The target is a NinX family phage protein from Chromobacterium haemolyticum.

Target sequence: MEMNGIETPTLTGAALDYAVAVASGQKNPQPGLDGGCVVSHGHTLHRFCPSTEWAHGGPLLDKFAVSVTPLSDAQWRAEEFITHETALGDEYLVATMRCIVMAELGQIVKVPEQLCRRDST

Starting minibinder sequence: QRRRRRRALEDEDEDDYYDDFDQLAIQLLQMLLEAIEEAKKNNGNISKEEKEDLITNYFYFFYQEHPEHFEDEEEFMEMFENFFNLLQ

Modelled complex:
Amino acid sequence: MEMNGIETPTLTGAALDYAVAVASGQKNPQPGLDGGCVVSHGHTLHRFCPSTEWAHGGPLLDKFAVSVTPLSDAQWRAEEFITHETALGDEYLVATMRCIVMAELGQIVKVPEQLCRRDST
Amino acid sequence: QRRRRRRALEDEDEDDYYDDFDQLAIQLLQMLLEAIEEAKKNNGNISKEEKEDLITNYFYFFYQEHPEHFEDEEEFMEMFENFFNLLQ
């Protein structure tokens, strides 16, 4: 599986979700069949969408000490309590998840090529 | 479902058993991803229905060639259903 180095502040969608899976210790993060990210739980694979679905992102808020401040109607700033790493996003969860990735993995993360493509096919 | 797997594999280390089953699922996922990429090269976009056909065909052939990876047909059908649901 080929990996691309991506700047954490630019991560979106499935690439961000994958990076969050790695940062949060999810089991076997992989590209899914529909262009999303999947992880293992027990004997099954599950879609993992913490940057867009609160049911997936919410539990990570308990695990990571992140504060989030609205800067405007369309921009949020997240800060991780221990490392003081920060991130911006156009949604609460996007800013939060970028912040978690920044704190755990740093400025550049490796993401499967399948999740980084601009390919619209 | 996990209780049935553990009961059927009592002589094996349960941690190793889970790792082997996870690796099987990941292997099948990667094989399907490669098939999807190849189909895209030949035909461009592939539909949800075409992906479902690929899942069905790969699971059918895999079970015929490697039935020993599953405790029984029910376990096979559960993994198949899981992969099918990933498209929903």
């Amino acid at each position: 599986m080929e990996m691309n180095g991506i700047e954490t502040p630019t991560l979106t969608g499935a690439a961000l979700d994958y990076a969050v899976a790695v940062a949060s210790g999810q089991k076997n993060p992989q590209p899914g069949l529909d262009g999303g990210c999947v992880v293992s739980h027990g004997h099954t694979l599950h879609r993992f969408c913490p940057s867009t679905e609160w049911a997936h992102g919410g539990p990570l808020l308990d695990k990571f000490a992140v504060s989030v401040t609205p800067l405007s109607d369309a921009q949020w700033r997240a800060e991780e309590f221990i490392t003081h790493e920060t991130a911006l996003g156009d949604e609460y969860l996007v800013a939060t998840m970028r912040c978690i990735v920044m704190a755990e993995l740093g400025q550049i993360v490796k993401v499967p090529e399948q999740l980084c493509r601009r390919d619209s096919t | 479902q996990r209780r049935r797997r553990r009961r059927a594999l009592e002589d094996e280390d349960e941690d190793d058993y889970y790792d082997d089953f996870d690796q099987l699922a990941i292997q099948l996922l990667q094989m399907l991803l490669e098939a999807i990429e190849e189909a895209k090269k030949n035909n461009g976009n592939i539909s949800k229905e075409e992906k479902e056909d690929l899942i069905t065909n790969y699971f059918y052939f895999f079970y015929q060639e490697h039935p020993e990876h599953f405790e029984d047909e029910e376990e096979f059908m559960e993994m198949f259903e899981n992969f099918f649901n990933l498209l929903q």

Every structure and binding effect described here is a computer prediction, not a measurement.

## Variant 1: I26->L

With I26->L in its third helix, the binder is predicted to bind far more weakly than the starting design, which serves as the template. I26 rests against target N28 and Q30, whereas the leucine variant cannot be placed reliably on the target. The two side chains are isomers, so shape may matter here as well as hydrophobicity.

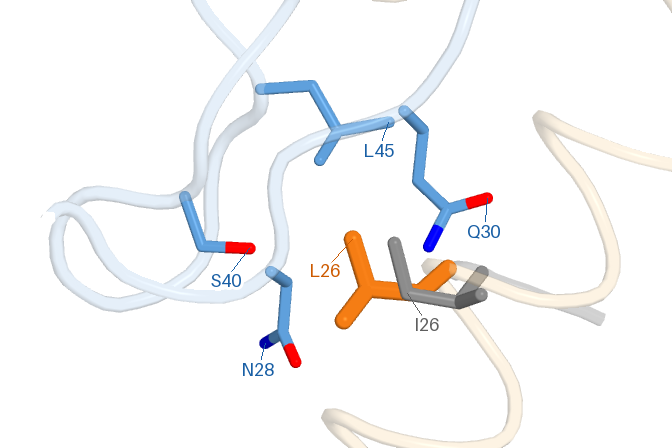
I26->L overlaid on the template's pose near target N28, Q30, S40 and L45, with the old side chain in gray, the new one in orange and target residues in blue. Throughout, dashed lines are the polar contacts of just the one model drawn; the text goes by what most predictions agree on, which may be fewer bonds.

## Variant 2: L33->Y

The mutation L33->Y, also in helix 3, gives a variant predicted to bind much more weakly. Binder L33 makes nonpolar contact with target P31 and the target's own L33. With tyrosine, no dependable binding mode emerges, perhaps because the larger ring and its hydroxyl do not suit this patch. Leucine stays.

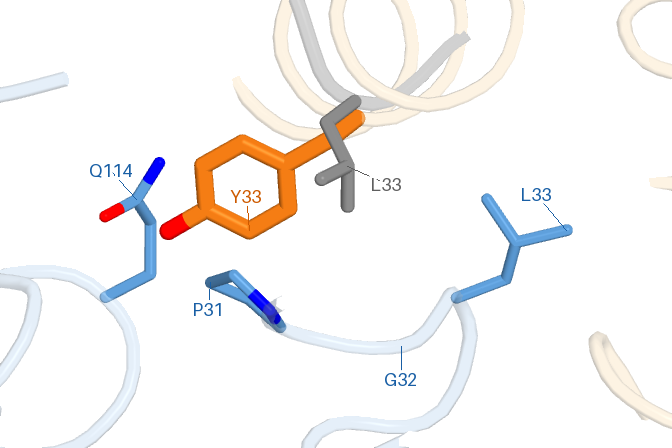
L33->Y overlaid on the template's pose, beside target P31, G32, L33 and Q114.

## Variant 3: D19->E

D19->E lengthens an acidic side chain in a binder loop, and predicted binding is far weaker. D19 only grazes target K27, yet with glutamate the binder's position becomes uncertain. The charge is preserved, and so marginal a contact does not explain the loss. The template keeps D19.

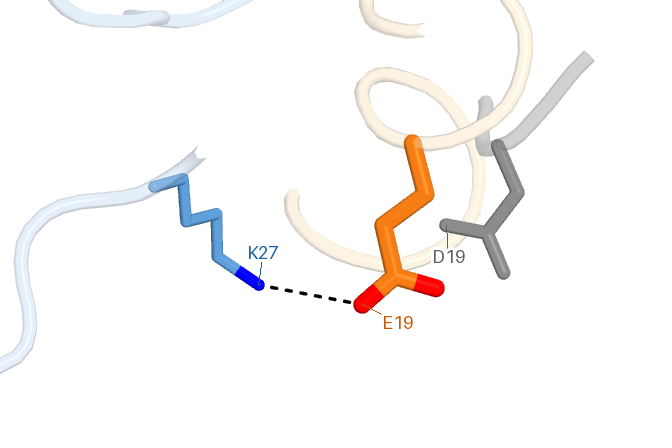
D19->E next to target K27.

## Variant 4: I36->A

After I36->A in helix 3, the binder is expected to bind much more weakly. I36 is among the side chains gathered around target L33, and the alanine variant has no well-defined placement. Trimming it to a methyl group may remove packing against the target or within the binder, and the mutation is dropped.

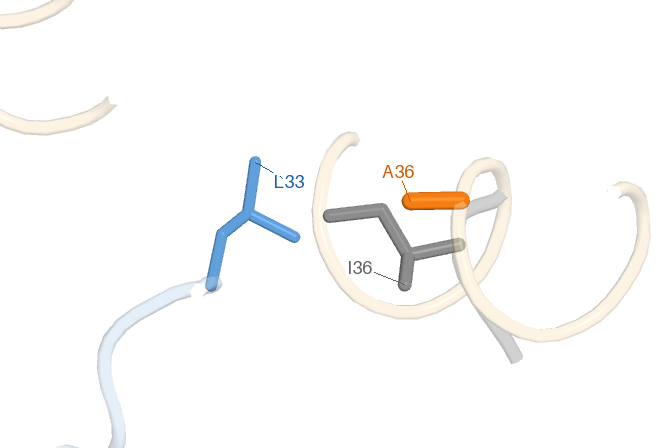
I36->A beside target L33.

## Variant 5: F21->L

The variant carrying F21->L, early in helix 3, is predicted to bind more tightly. Leucine lies against target H43 as phenylalanine did, and neighboring binder D22 gains a hydrogen bond to the H43 backbone. The smaller side chain may let this end of the helix settle into a better fit. This variant becomes the template.

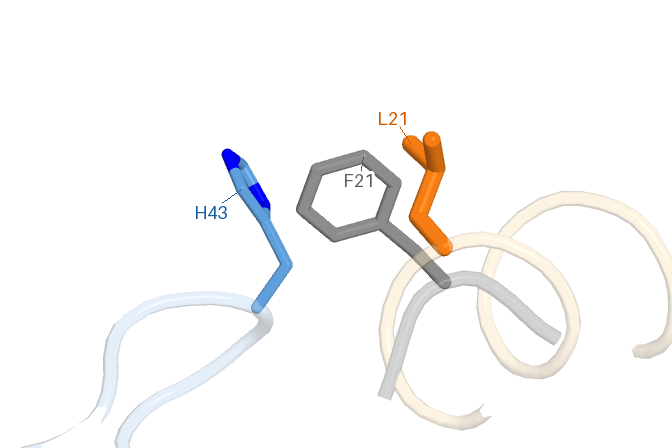
F21->L beside target H43.

## Variant 6: L86->Q

L86->Q, in helix 5, leaves the binder predicted to bind far more weakly than the new template. L86 sits against V38, L45 and H46 on the target's strands. Glutamine still touches V38, but otherwise turns to target L33, contacting it and hydrogen-bonding to its backbone.

Elsewhere, binder Y18, L29 and F83 pick up contacts with target H43, G32 and L33, respectively. Binder D22 loses its bond to H43, binder Q30 loses its bond to target Q30, and binder I36 leaves target L33. The new contacts apparently cannot make up for dislodging a well-fitted leucine, so L86 stays.

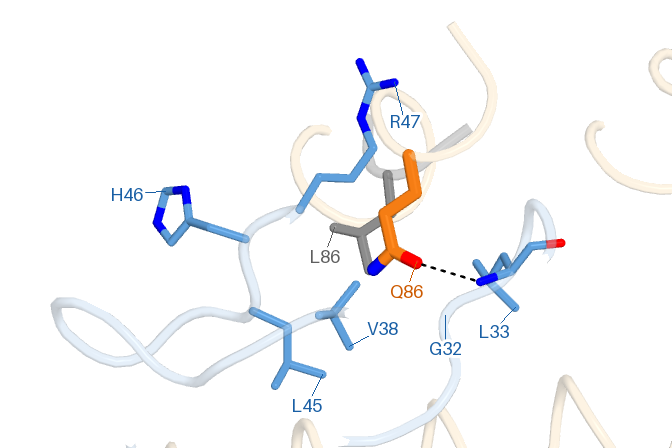
L86->Q among target G32, L33, V38, L45, H46 and R47.

## Variant 7: N82->V

With N82->V in helix 5, computed binding is much weaker. N82 touches target T44 and hydrogen-bonds to the backbone of target L45. Valine makes no lasting contact with the target, and the binder docks differently. Since valine's side chain cannot hydrogen-bond, the result suggests that the asparagine helps position the binder. N82 is retained.

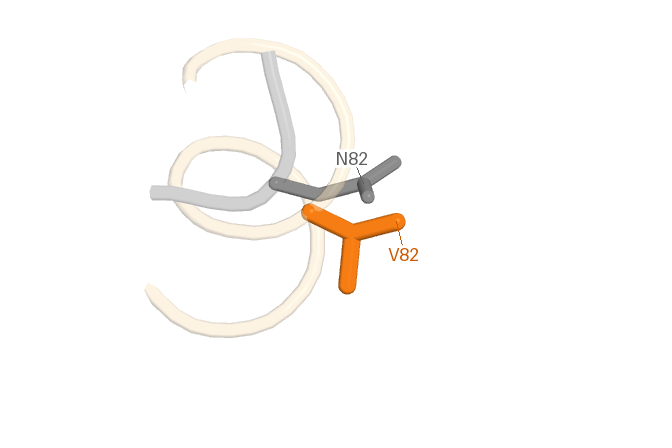
N82->V with the earlier binder overlaid on the new pose, where no target residue is near enough to be drawn.

## Variant 8: L86->N

The L86->N variant is predicted to bind far more weakly and is set aside. Leucine's contacts with target V38, L45 and H46 give way to a complex that cannot be modelled reliably. Asparagine has a similar branched outline but is polar, which probably makes it a poor partner for V38 and L45.

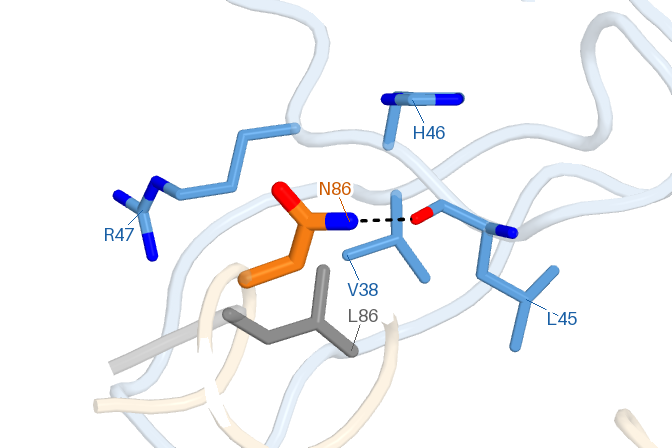
L86->N near target V38, L45, H46 and R47.

## Variant 9: K51->L

K51->L in helix 4 brings a large drop in predicted binding strength. K51 hydrogen-bonds to the backbone of target L33, while the leucine variant finds no clear position on the target. Although nonpolar residues gather around the L33 side chain, its backbone seems to need a polar partner. The template keeps lysine.

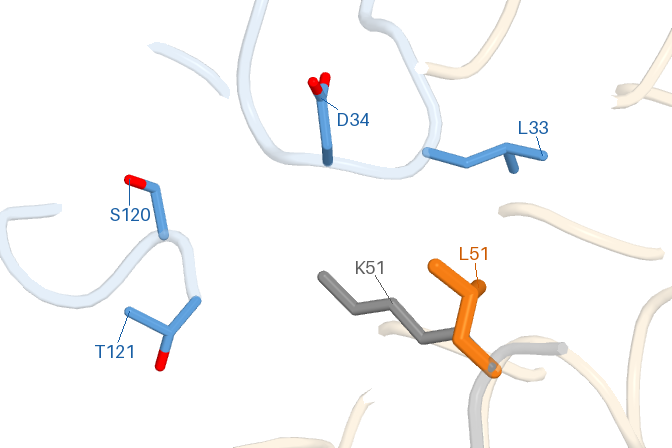
K51->L overlaid on the template's pose, near target L33, D34, S120 and T121.

## Variant 10: N82->Q

Carrying N82->Q, the binder is predicted to bind much more weakly. Glutamine preserves the amide with which N82 bonds to the target L45 backbone, but the modelled docking becomes unreliable. Taken with the valine result, this suggests that the site needs both a polar group and the right reach. N82 remains.

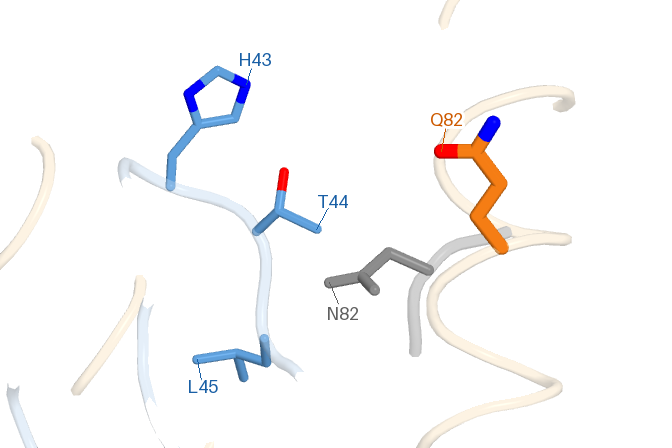
N82->Q overlaid on the template's pose, beside target H43, T44 and L45.

## Variant 11: L21->V

L21->V shortens the side chain introduced earlier, and the variant is expected to bind far more weakly. L21 leans on target H43, but with valine no trustworthy complex is obtained. Valine may be too short to cover the histidine, and its branching at the beta carbon is less favorable in a helix. L21 stays.

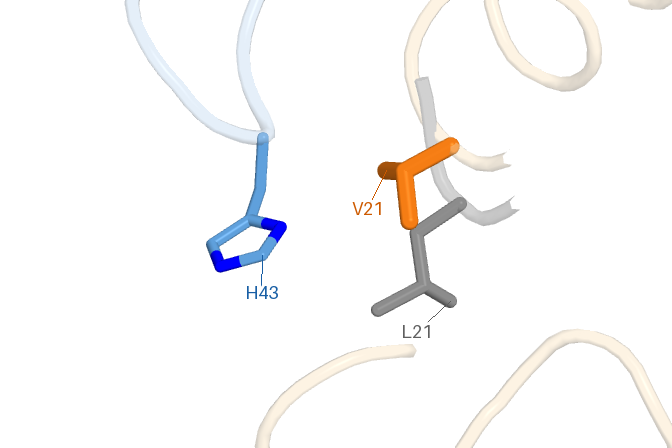
L21->V beside target H43.

## Variant 12: I55->V

With I55->V in helix 4, the binder is predicted to bind more tightly. I55 presses against target L33, whereas valine, one carbon smaller, only brushes it. The reduced contact does not itself explain the gain, though it might relieve crowding around that leucine. The mutation joins F21->L in the template.

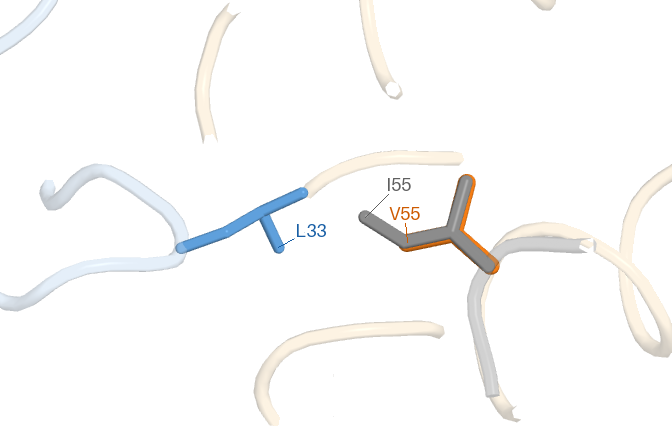
I55->V beside target L33.

## Variant 13: L21->I

The L21->I variant is predicted to bind more weakly than the updated template. Isoleucine still contacts target H43, and binder A25 now touches target L45, but binder D22 loses its hydrogen bond to the H43 backbone. That bond appeared when leucine replaced phenylalanine, so leucine's shape may be what allows it. L21 is kept.

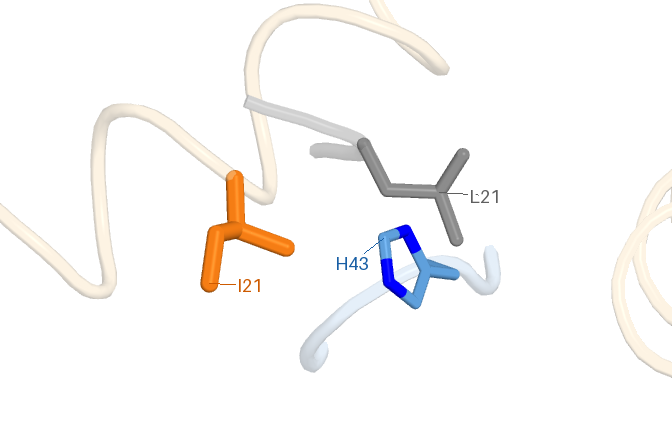
L21->I beside target H43.

## Variant 14: D11->P

D11->P, in a binder loop, leaves predicted binding about the same. Neither residue makes sustained contact with the target. The hydrogen bond between binder Q30 and target Q30 disappears, which suggests that it is dispensable. The mutation is not carried forward.

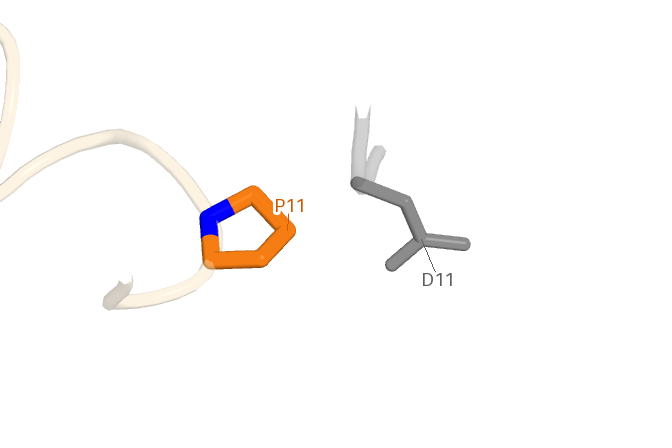
D11->P with the earlier binder overlaid on the new pose, where no target residue lies close enough to be shown.

## Variant 15: D16->E

With D16->E in helix 2, the binder is predicted to bind about as tightly as the template. Neither side chain engages the target consistently, and the charge is unchanged, so the extra length probably has little to act on. D16 stays.

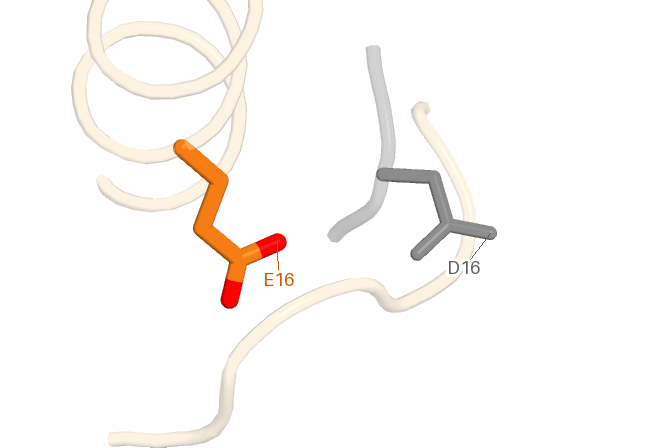
D16->E with the earlier binder overlaid on the new pose and no target residue within drawing range.

## Variant 16: E37->D

E37->D in helix 3 makes little difference to predicted binding. E37 forms a salt bridge with target R117, which the shorter aspartate gives up for a glancing contact with target Q114. The bridge apparently contributes little, as is common for charge pairs exposed to water. The template retains E37.

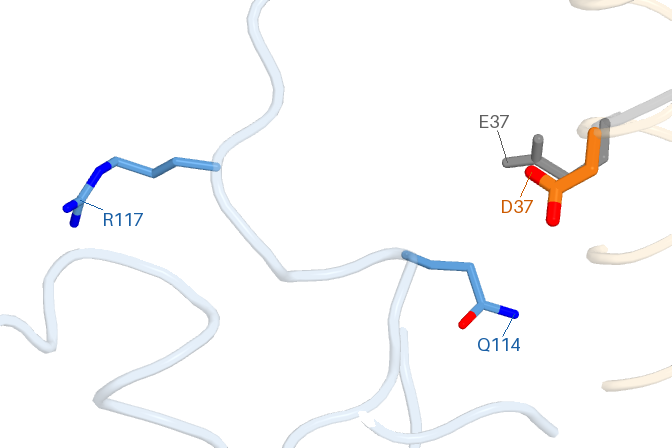
E37->D near target Q114 and R117.

## Variant 17: L86->M

The binder bearing L86->M is predicted to bind far more weakly. In the template, L86 nestles against target V38 and L45, and its backbone hydrogen-bonds to target R47. The methionine variant cannot be docked with any certainty. Methionine is nonpolar but longer, unbranched and more flexible, so this site appears to need leucine's shape as well as its hydrophobicity. L86 is retained.

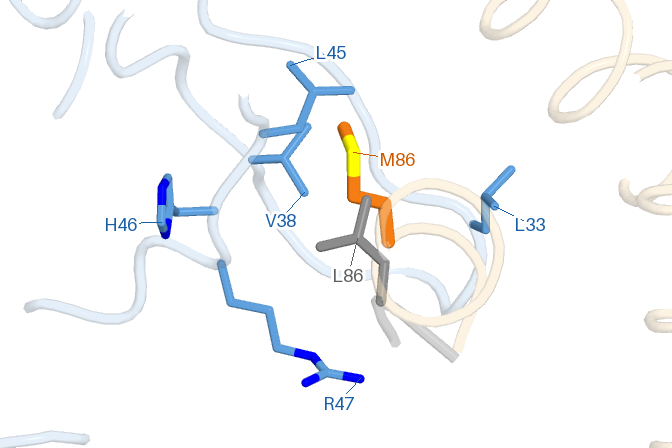
L86->M overlaid on the template's pose, among target L33, V38, L45, H46 and R47.

## The resulting design

The best design is variant 12, which combines F21->L and I55->V. It is predicted to bind far more tightly than the starting design, and its interface is modelled with confidence.

Final sequence: QRRRRRRALEDEDEDDYYDDLDQLAIQLLQMLLEAIEEAKKNNGNISKEEKEDLVTNYFYFFYQEHPEHFEDEEEFMEMFENFFNLLQ

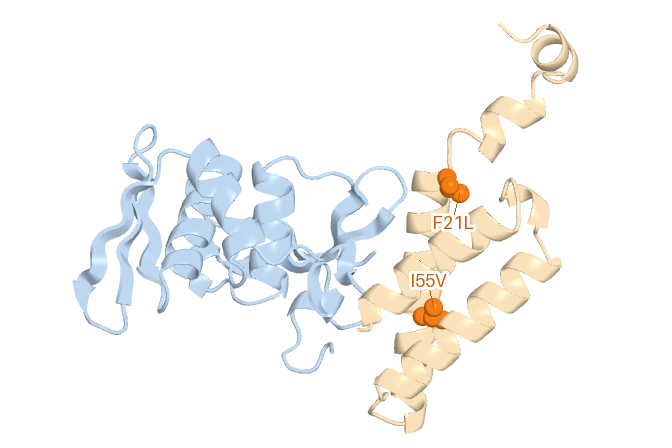
The whole final complex, with the target in pale blue, the binder in pale orange and the side chains that differ from the start as orange spheres.

## What this target wants from a binder

The predictions favor closely fitted nonpolar side chains around target P31, L33, V38 and L45. Binder L29, L33, F83, L86 and L87 supply this surface, although L29, F83 and L87 were never varied. Leucine is preferred to tyrosine at binder position 33, and to glutamine, asparagine or methionine at 86. Against target N28 and Q30, isoleucine at 26 is favored over leucine. Near target L33, valine improves on isoleucine at 55, but cutting I36 to alanine is costly.

At target H43, the predictions favor leucine at binder position 21 over phenylalanine, isoleucine and valine. Beside it, binder D22 hydrogen-bonds to the H43 backbone and forms a salt bridge with target K27. The target's backbone also appears to need polar partners of the right length, with binder K51 reaching L33 and binder N82 reaching L45.

The salt bridge to target R117 and the hydrogen bond to target Q30 look less important, and binder positions 11 and 16 tolerate the mutations tried. The predictions argue against polar side chains at 86, nonpolar ones at 51 or 82, and any assumption that a conservative swap is safe. Even D19->E, at the edge of the interface, sharply weakens predicted binding.